The target is RecX from Syntrophus, a member of a family of proteins that regulate the recombinase RecA. Its sequence, possibly a single domain, is: MTPAGGPEEDPREKARQKAWRLLQIRPHSERELWRKLRERGFHSDVLEDVFAELKRCRYLDDPAYALQKARHLAMDRLLGDRRIVCTLREKGLDAGLIAKAIAEIRETFPETEALRRLIRRKIQNGTFADPDDRMMQKMIRSLWGRGFSTGLIFEILKRMKEEEDLNDQSGV

The site is mostly helical. It combines nonpolar side chains, including Met136, Ile140, Trp144 and Phe154, with polar Gln137 and Thr150 and several arginines and lysines. All structures and binding outcomes here come from computation, not measurement.

The starting minibinder has 74 residues: MSMDEQALKFLEFLAKELKELIKERDSEPAEELLEFVKDLYDYFEKNGIIDPSEKEKFRNFVRFAESEIKELKK

Modelled complex:
């Protein structure tokens, strides 16, 4: 590790300032930020020093980033685990961090809860109060596209139908 | 209509849509749809919803679709 020259020409200081500006906009994974700074022409030896400092100071914290991002994808976007894994992988997070983050979120917000909310939302639009086969097929495909497995989708649809039948008996 | 007939009808509809996406050269949506079709067929087979005799026909369709999508990506 070799210190750079004066502040105005110091590549470490320039890299640090650029990293700081990007991080003030939003959190980044380590790989995201590294790639952005490399694209700006900073050499890897300079970035190694800057990134060690950013991690020590918790400005880069991939475990925290993974958990925060997984929570958003699961709870706000209502995505299934397959889609969450793909998204976090694209951010450069390793499989262990991804699995740990998803497991923590699913302790309090299981995929079944996300599915129930999505299905209720479509039913409340009135067009799915008594859906025909085509509408049901479109719903299943859409839920799969959000990252839910077909097994889980069919299980929840079956459970919700059974719950509807019990309510009809009580309401009539 | 039996559950077997309903499941086969669903798969046939999706296969038709997949062929249309291939003709339109929409490789990314076609690839995604093929993944869904494979997962759906696996669910139906594992749960006894469709007859195992349909396996070879399904396998041949998958080979066809994979080959066509591969050509689109060149």
């Amino acid at each position: 590790m070799t210190p750079a020259g004066g502040p105005e020409e110091d590549p470490r200081e320039k890299a640090r300032q650029k990293a700081w500006r990007l991080l003030q906009i939003r959190p980044h994974s380590e790989r995201e930020l590294w790639r952005k700074l490399r694209e700006r022409g900073f050499h890897s030896d300079v970035l190694e020093d800057v990134f060690a400092e950013l991690k020590r100071c918790r400005y880069l914290d991939d475990p925290a980033y993974a958990l925060q991002k997984a929570r958003h994808l699961a709870m706000d976007r209502l995505l299934g685990d397959r889609r969450i894994v793909c998204t976090l992988r694209e951010k450069g997070l390793d499989a262990g961090l991804i699995a740990k983050a998803i497991a923590e979120i699913r302790e309090t917000f299981p995929e079944t809860e996300a599915l129930r909310r999505l299905i209720r939302r479509k039913i409340q639009n009135g067009t799915f109060a008594d859906p025909d086969d085509r509408m049901m097929q479109k719903m299943i495909r859409s839920l799969w596209g959000r990252g839910f497995s077909t097994g889980l989708i069919f299980e929840i649809l079956k459970r919700m139908k059974e719950e509807e039948d019990l309510n009809d008996q009580s309401g009539v | 209509m039996s559950m077997d007939e309903q499941a086969l009808k669903f798969l046939e509809f999706l296969a038709k849509e997949l062929k249309e996406l291939i003709k339109e050269r929409d490789s990314e949506p076609a690839e995604e749809l093929l993944e869904f079709v494979k997962d759906l067929y696996d669910y139906f087979e594992k749960n006894g919803i469709i007859d195992p005799s349909e396996k070879e026909k399904f396998r041949n369709f998958v080979r066809f679709a994979e080959s066509e999508i591969k050509e689109l990506k060149k």

Its first helix lays Phe10 against the target's Gln137 and Ile140 and pairs Glu17 with Arg141. Its second helix faces the target's Trp144, Thr150 and Phe154. Each variant is compared with the parent sequence, meaning the best design so far.

In terms of predicted binding, F10L+F13G+L18V is a step backward from the parent sequence. All three substitutions lie in the first helix. Leu10 keeps the target's Gln137 but loses Ile140, Gly13 gives up packing against Arg134, and position 18 makes no lasting contact either way. Lost packing and glycine's poor helix propensity may both contribute.

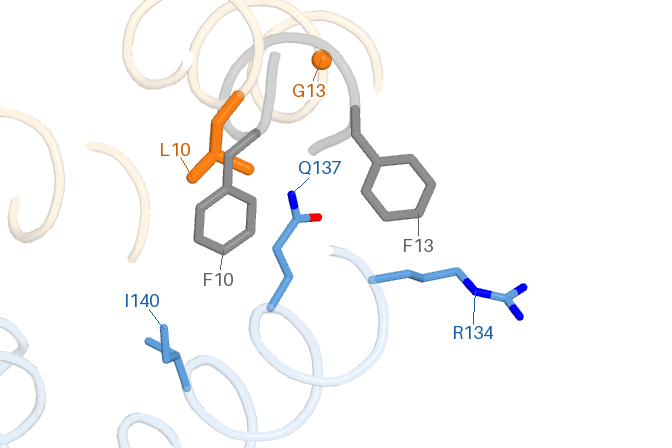
F10L and F13G near the target's Arg134, Gln137 and Ile140, with old side chains gray, new ones orange and target residues blue. These views use one predicted model apiece and draw its polar contacts as dashes; the discussion ignores those that don't recur across predictions.

With Q6I+K9S+F44A, predicted binding improves. Ile6 packs against the target's Met136, where glutamine had no stable partner, while Ser9 only grazes Gln137 and Ala44 gives up Phe154. The binder's Met1 now reaches Asp133, and its Met3 reaches Phe154 and Leu157. Closer engagement of the start of the first helix plausibly outweighs the losses, which include the salt bridge from Glu32 to the target's Arg83. This variant becomes the parent sequence.

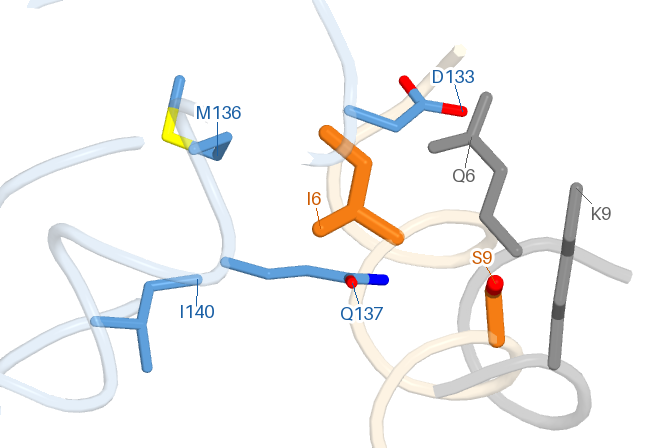
Q6I and K9S near the target's Met136 and Gln137, with the old binder laid onto the new pose.

I6K+F10L+Y43I, placed in the parent sequence, shifts predicted binding very unfavorably. No reliable bound arrangement emerges, so we can reason only from the old contacts. Lysine puts a charge where Ile6 met the target's nonpolar Met136, and position 10 shrinks. In the second helix, isoleucine cannot reproduce the hydrogen bond from Tyr43 to the target's Lys158.

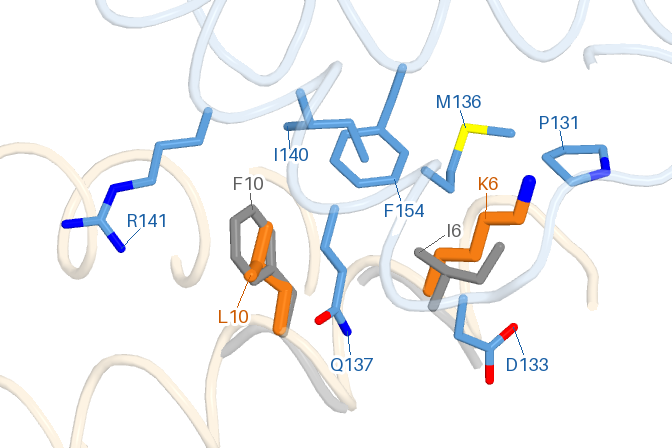
F10L and I6K near the target's Met136, Gln137 and Ile140, with the variant laid onto the earlier pose.

For I6L+F10I+L40N, the computed call is unfavorable. Leu6 adds contacts with the target's Ile140 and Phe154, but Ile10 loses Arg141. Asn40, in the second helix, hydrogen-bonds to the target's Thr150 while leaving Phe154, and neighboring Asp39 loses one of its bonds to Thr150. A polar side chain may be a poor replacement for leucine here, although no substitution is isolated.

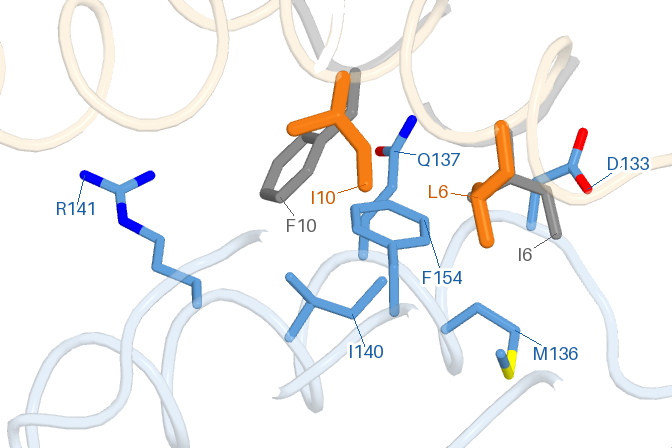
I6L and F10I near the target's Met136, Ile140 and Phe154.

M3A+L33D+D39Y is a large predicted step backward. The complex cannot be modelled with confidence. Alanine is probably too short to cover the target's Phe154, Leu157 and Lys158 as Met3 did, and tyrosine replaces an aspartate that hydrogen-bonded to Trp144 and Thr150. Leu33 scarcely met the target, so a charge there may instead disturb the binder's fold.

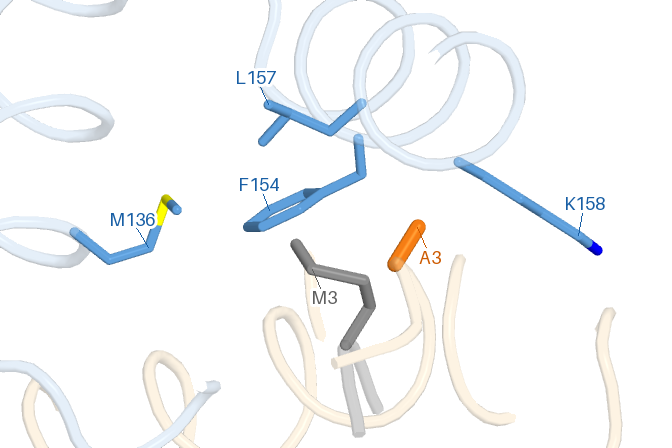
M3A beside the target's Phe154, Leu157 and Lys158.

With M3W+F10L+A15M, binding is predicted to improve. Trp3 keeps methionine's partners and extends to the target's Met136 and Lys161. A broad indole ring suits nonpolar residues and the hydrocarbon stems of lysines, making it the likeliest source of the gain. Leu10 retains the target's Gln137 and Ile140 but not Arg141, and position 15 stays off the interface. Ser9 now hydrogen-bonds to the target's Gln137, and Glu32 regains Arg83. All three substitutions pass into the parent sequence.

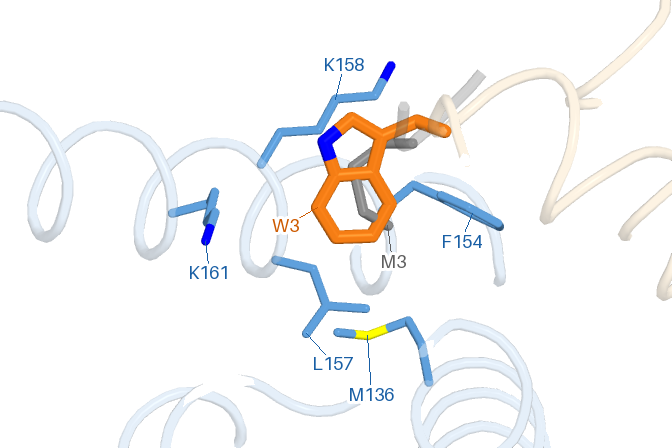
M3W among the target's Met136, Phe154, Leu157, Lys158 and Lys161.

S2N+D4K+E20R leaves predicted binding about where it was. None of these positions, in the opening loop and first helix, holds a lasting target contact before or after, which may explain why charge reversals are tolerated. The binder's Glu17 loses its salt bridge to Arg141, while Leu10 and Phe13 pick up packing against that arginine. The parent sequence is kept.

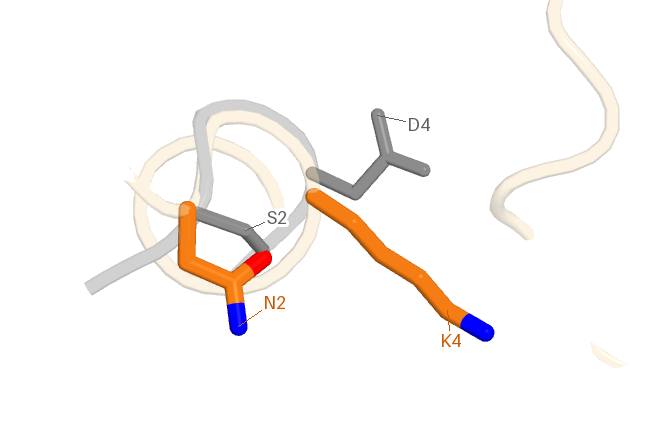
S2N and D4K, with no target residue close enough to be drawn.

The computed verdict on I6V+L10I+L40M is unfavorable. Ile6 lay against the target's Asp133 and Met136 and made a backbone hydrogen bond to Gln137, whereas the shorter valine meets only Phe154. Ile10 keeps leucine's partners, and Met40 adds the target's Phe154. The contacts point toward position 6, though two new β-branched residues could also strain the helix.

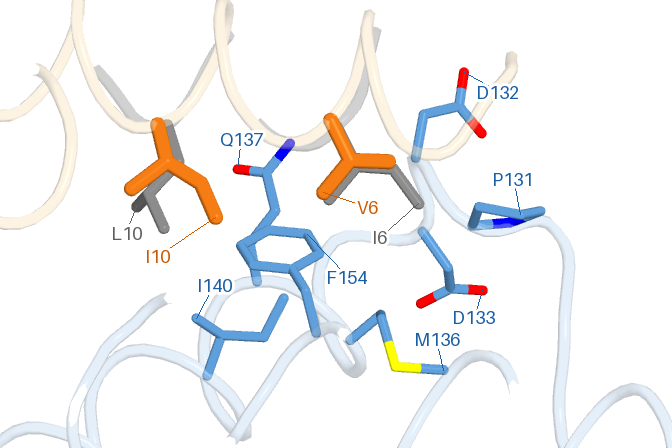
I6V and L10I near the target's Met136, Gln137, Ile140 and Phe154.

In terms of predicted binding, I6V+E17D+F36L is a step backward. Val6 only brushes the target, while Asp17 preserves the salt bridge to its Arg141. In the second helix, Leu36 keeps the target's Trp144 but loses Arg141. Reduced nonpolar bulk at position 6, position 36 or both is a reasonable explanation.

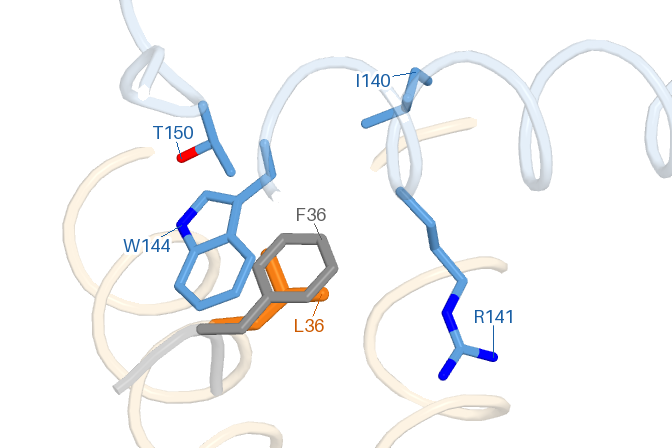
F36L near the target's Arg141 and Trp144.

With E17D+E35N+K74A, predicted binding is essentially unchanged. Asp17 again pairs with the target's Arg141. Asn35, in the second helix, forfeits the salt bridge to the target's Arg82 but still rests on Trp144, and terminal position 74 has no partner. The Arg82 bridge therefore appears dispensable, and the parent sequence stands.

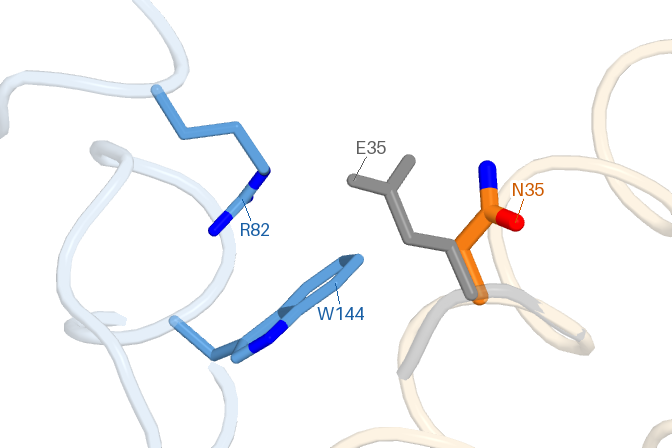
E35N beside the target's Arg82 and Trp144.

E17D+E20R+E35N also leaves modelled binding where it was. Positions 17 and 35 behave as in the previous variant, and Arg20 stays clear of the target. Salt bridges open to water often contribute little, because each charge is already well solvated, and that may apply to the one lost with the target's Arg82.

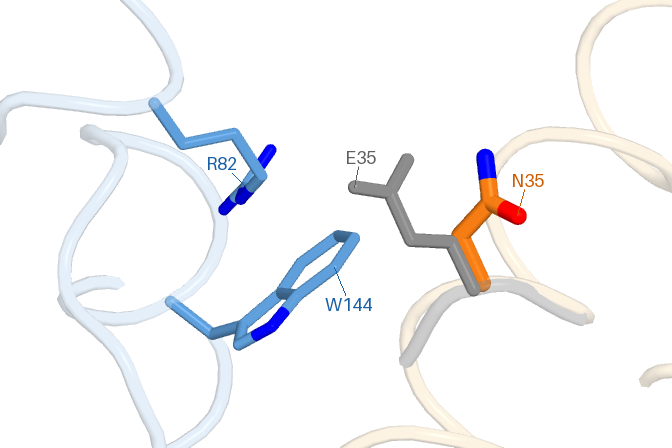
E35N in this variant, with the target's Arg82 and Trp144.

For W3F+E32L+L40Y, the computed call is strongly unfavorable. Phe3 touches the same target residues as tryptophan, and Tyr40 adds the target's Phe154 to Thr150. Leu32 keeps the target's Trp144 but cannot pair with Arg83. These contacts hardly explain so large a drop, particularly since that bridge vanished earlier in a variant that improved. A smaller ring at position 3 or crowding at position 40 may contribute.

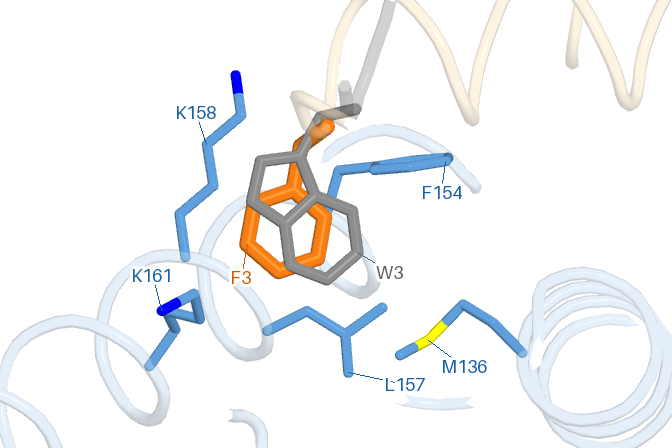
W3F among the target's Met136, Phe154, Leu157, Lys158 and Lys161.

A30F+E35N+K74A is a predicted step backward from the parent sequence. Asn35 again loses the target's Arg82, and positions 30 and 74 make no lasting contact. E35N and K74A were tolerated together alongside E17D, so suspicion falls on A30F. The contacts do not explain it, but a bulky ring in the second helix might disrupt the binder's own packing.

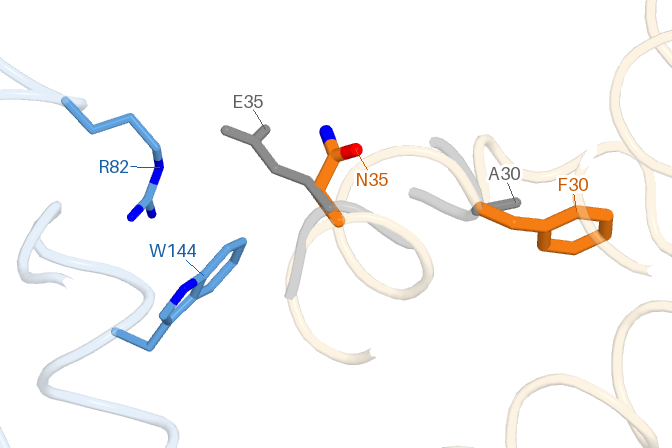
E35N and A30F, with the target's Arg82 and Trp144.

With A7Y+E32R+Y43G, predicted binding deteriorates sharply. Tyr7, in the first helix, stays on the target's Phe154 and adds a hydrogen bond to Thr150. Arg32, however, replaces the bridge to the target's Arg83 with a like charge and nearly leaves Trp144. Gly43 abandons all of tyrosine's partners, the target's Thr150, Gly151, Phe154 and Lys158, and Asp39 loses its bond to Trp144. The second helix seems to lose much of its hold.

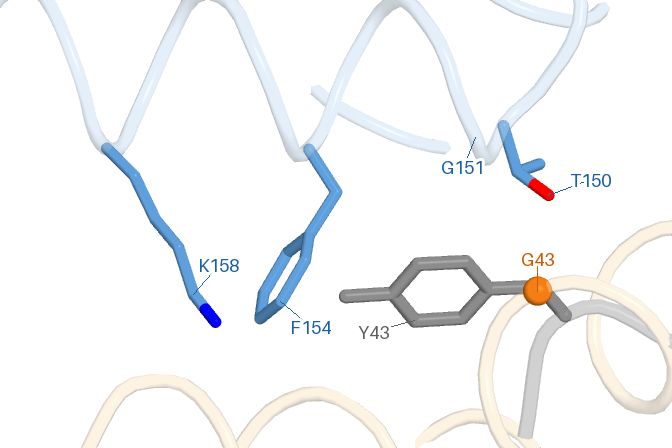
Y43G beside the target's Thr150, Gly151, Phe154 and Lys158.

M1L+L14I+E35R leaves predicted binding about level with the parent sequence. Leu1 loses a backbone hydrogen bond to the target's Asp133, and position 14 only skims Arg141 before and after. Arg35 still lies on the target's Trp144, while Glu32 takes over the pairing with Arg82. That handover may soften the charge reversal.

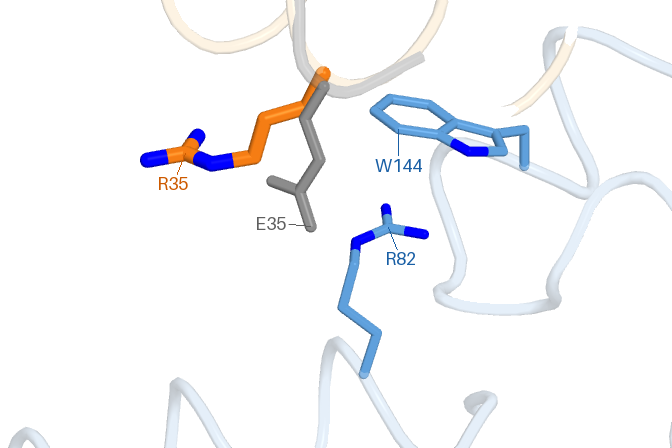
E35R beside the target's Arg82 and Trp144.

The computed verdict on W3R+E35K+Y43I is strongly unfavorable. No dependable bound structure is obtained. Arginine replaces the ring that covered the target's nonpolar patch and would bring positive charge near Lys158 and Lys161. Isoleucine again removes the binder's Tyr43 ring and hydroxyl. Since position 35 tolerated arginine, its lysine is the least likely cause.

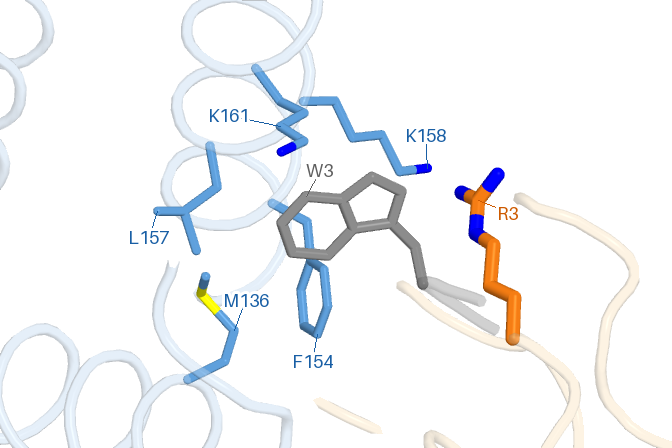
W3R near the target's Phe154, Lys158 and Lys161, with the variant laid onto the earlier pose.

The best design overall carries M3W+Q6I+K9S+F10L+A15M+F44A. It is predicted to bind better than the starting design, and its interface is modelled with confidence: MSWDEIALSLLEFLMKELKELIKERDSEPAEELLEFVKDLYDYAEKNGIIDPSEKEKFRNFVRFAESEIKELKK

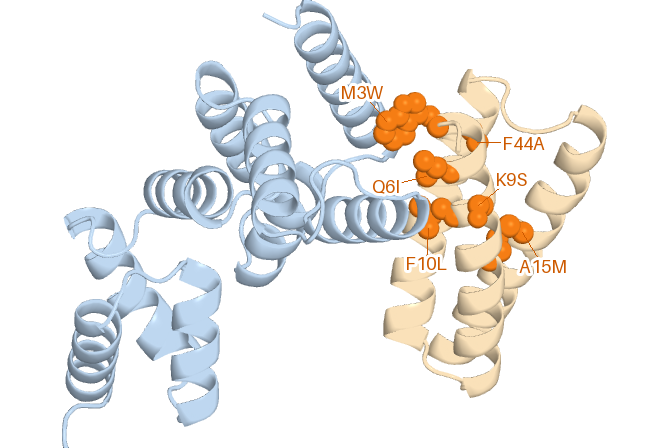
The whole final complex, with the target pale blue, the binder pale orange and side chains that differ from the start as orange spheres.

The predictions favor a binder that covers the target's Met136, Phe154 and Leu157 with a large nonpolar side chain at position 3, preferably tryptophan, backed by isoleucine at position 6. Further along the first helix, Ser9 and Leu10 meet the target's Gln137, and either glutamate or aspartate at position 17 pairs with Arg141. In the second helix, they favor keeping Glu32 by the target's Arg83, aromatic Phe36 on Trp144, hydrogen-bonding Asp39 and nonpolar Leu40 at Thr150, and Tyr43 across Gly151, Phe154 and Lys158. Position 35 tolerates asparagine and arginine as well as glutamate.

The predictions disfavor small or positively charged side chains at positions 3 and 6, loss of Tyr43, replacement of Leu40 and probably bulk at position 30. Because every variant combines substitutions, these preferences are inferences rather than isolated effects.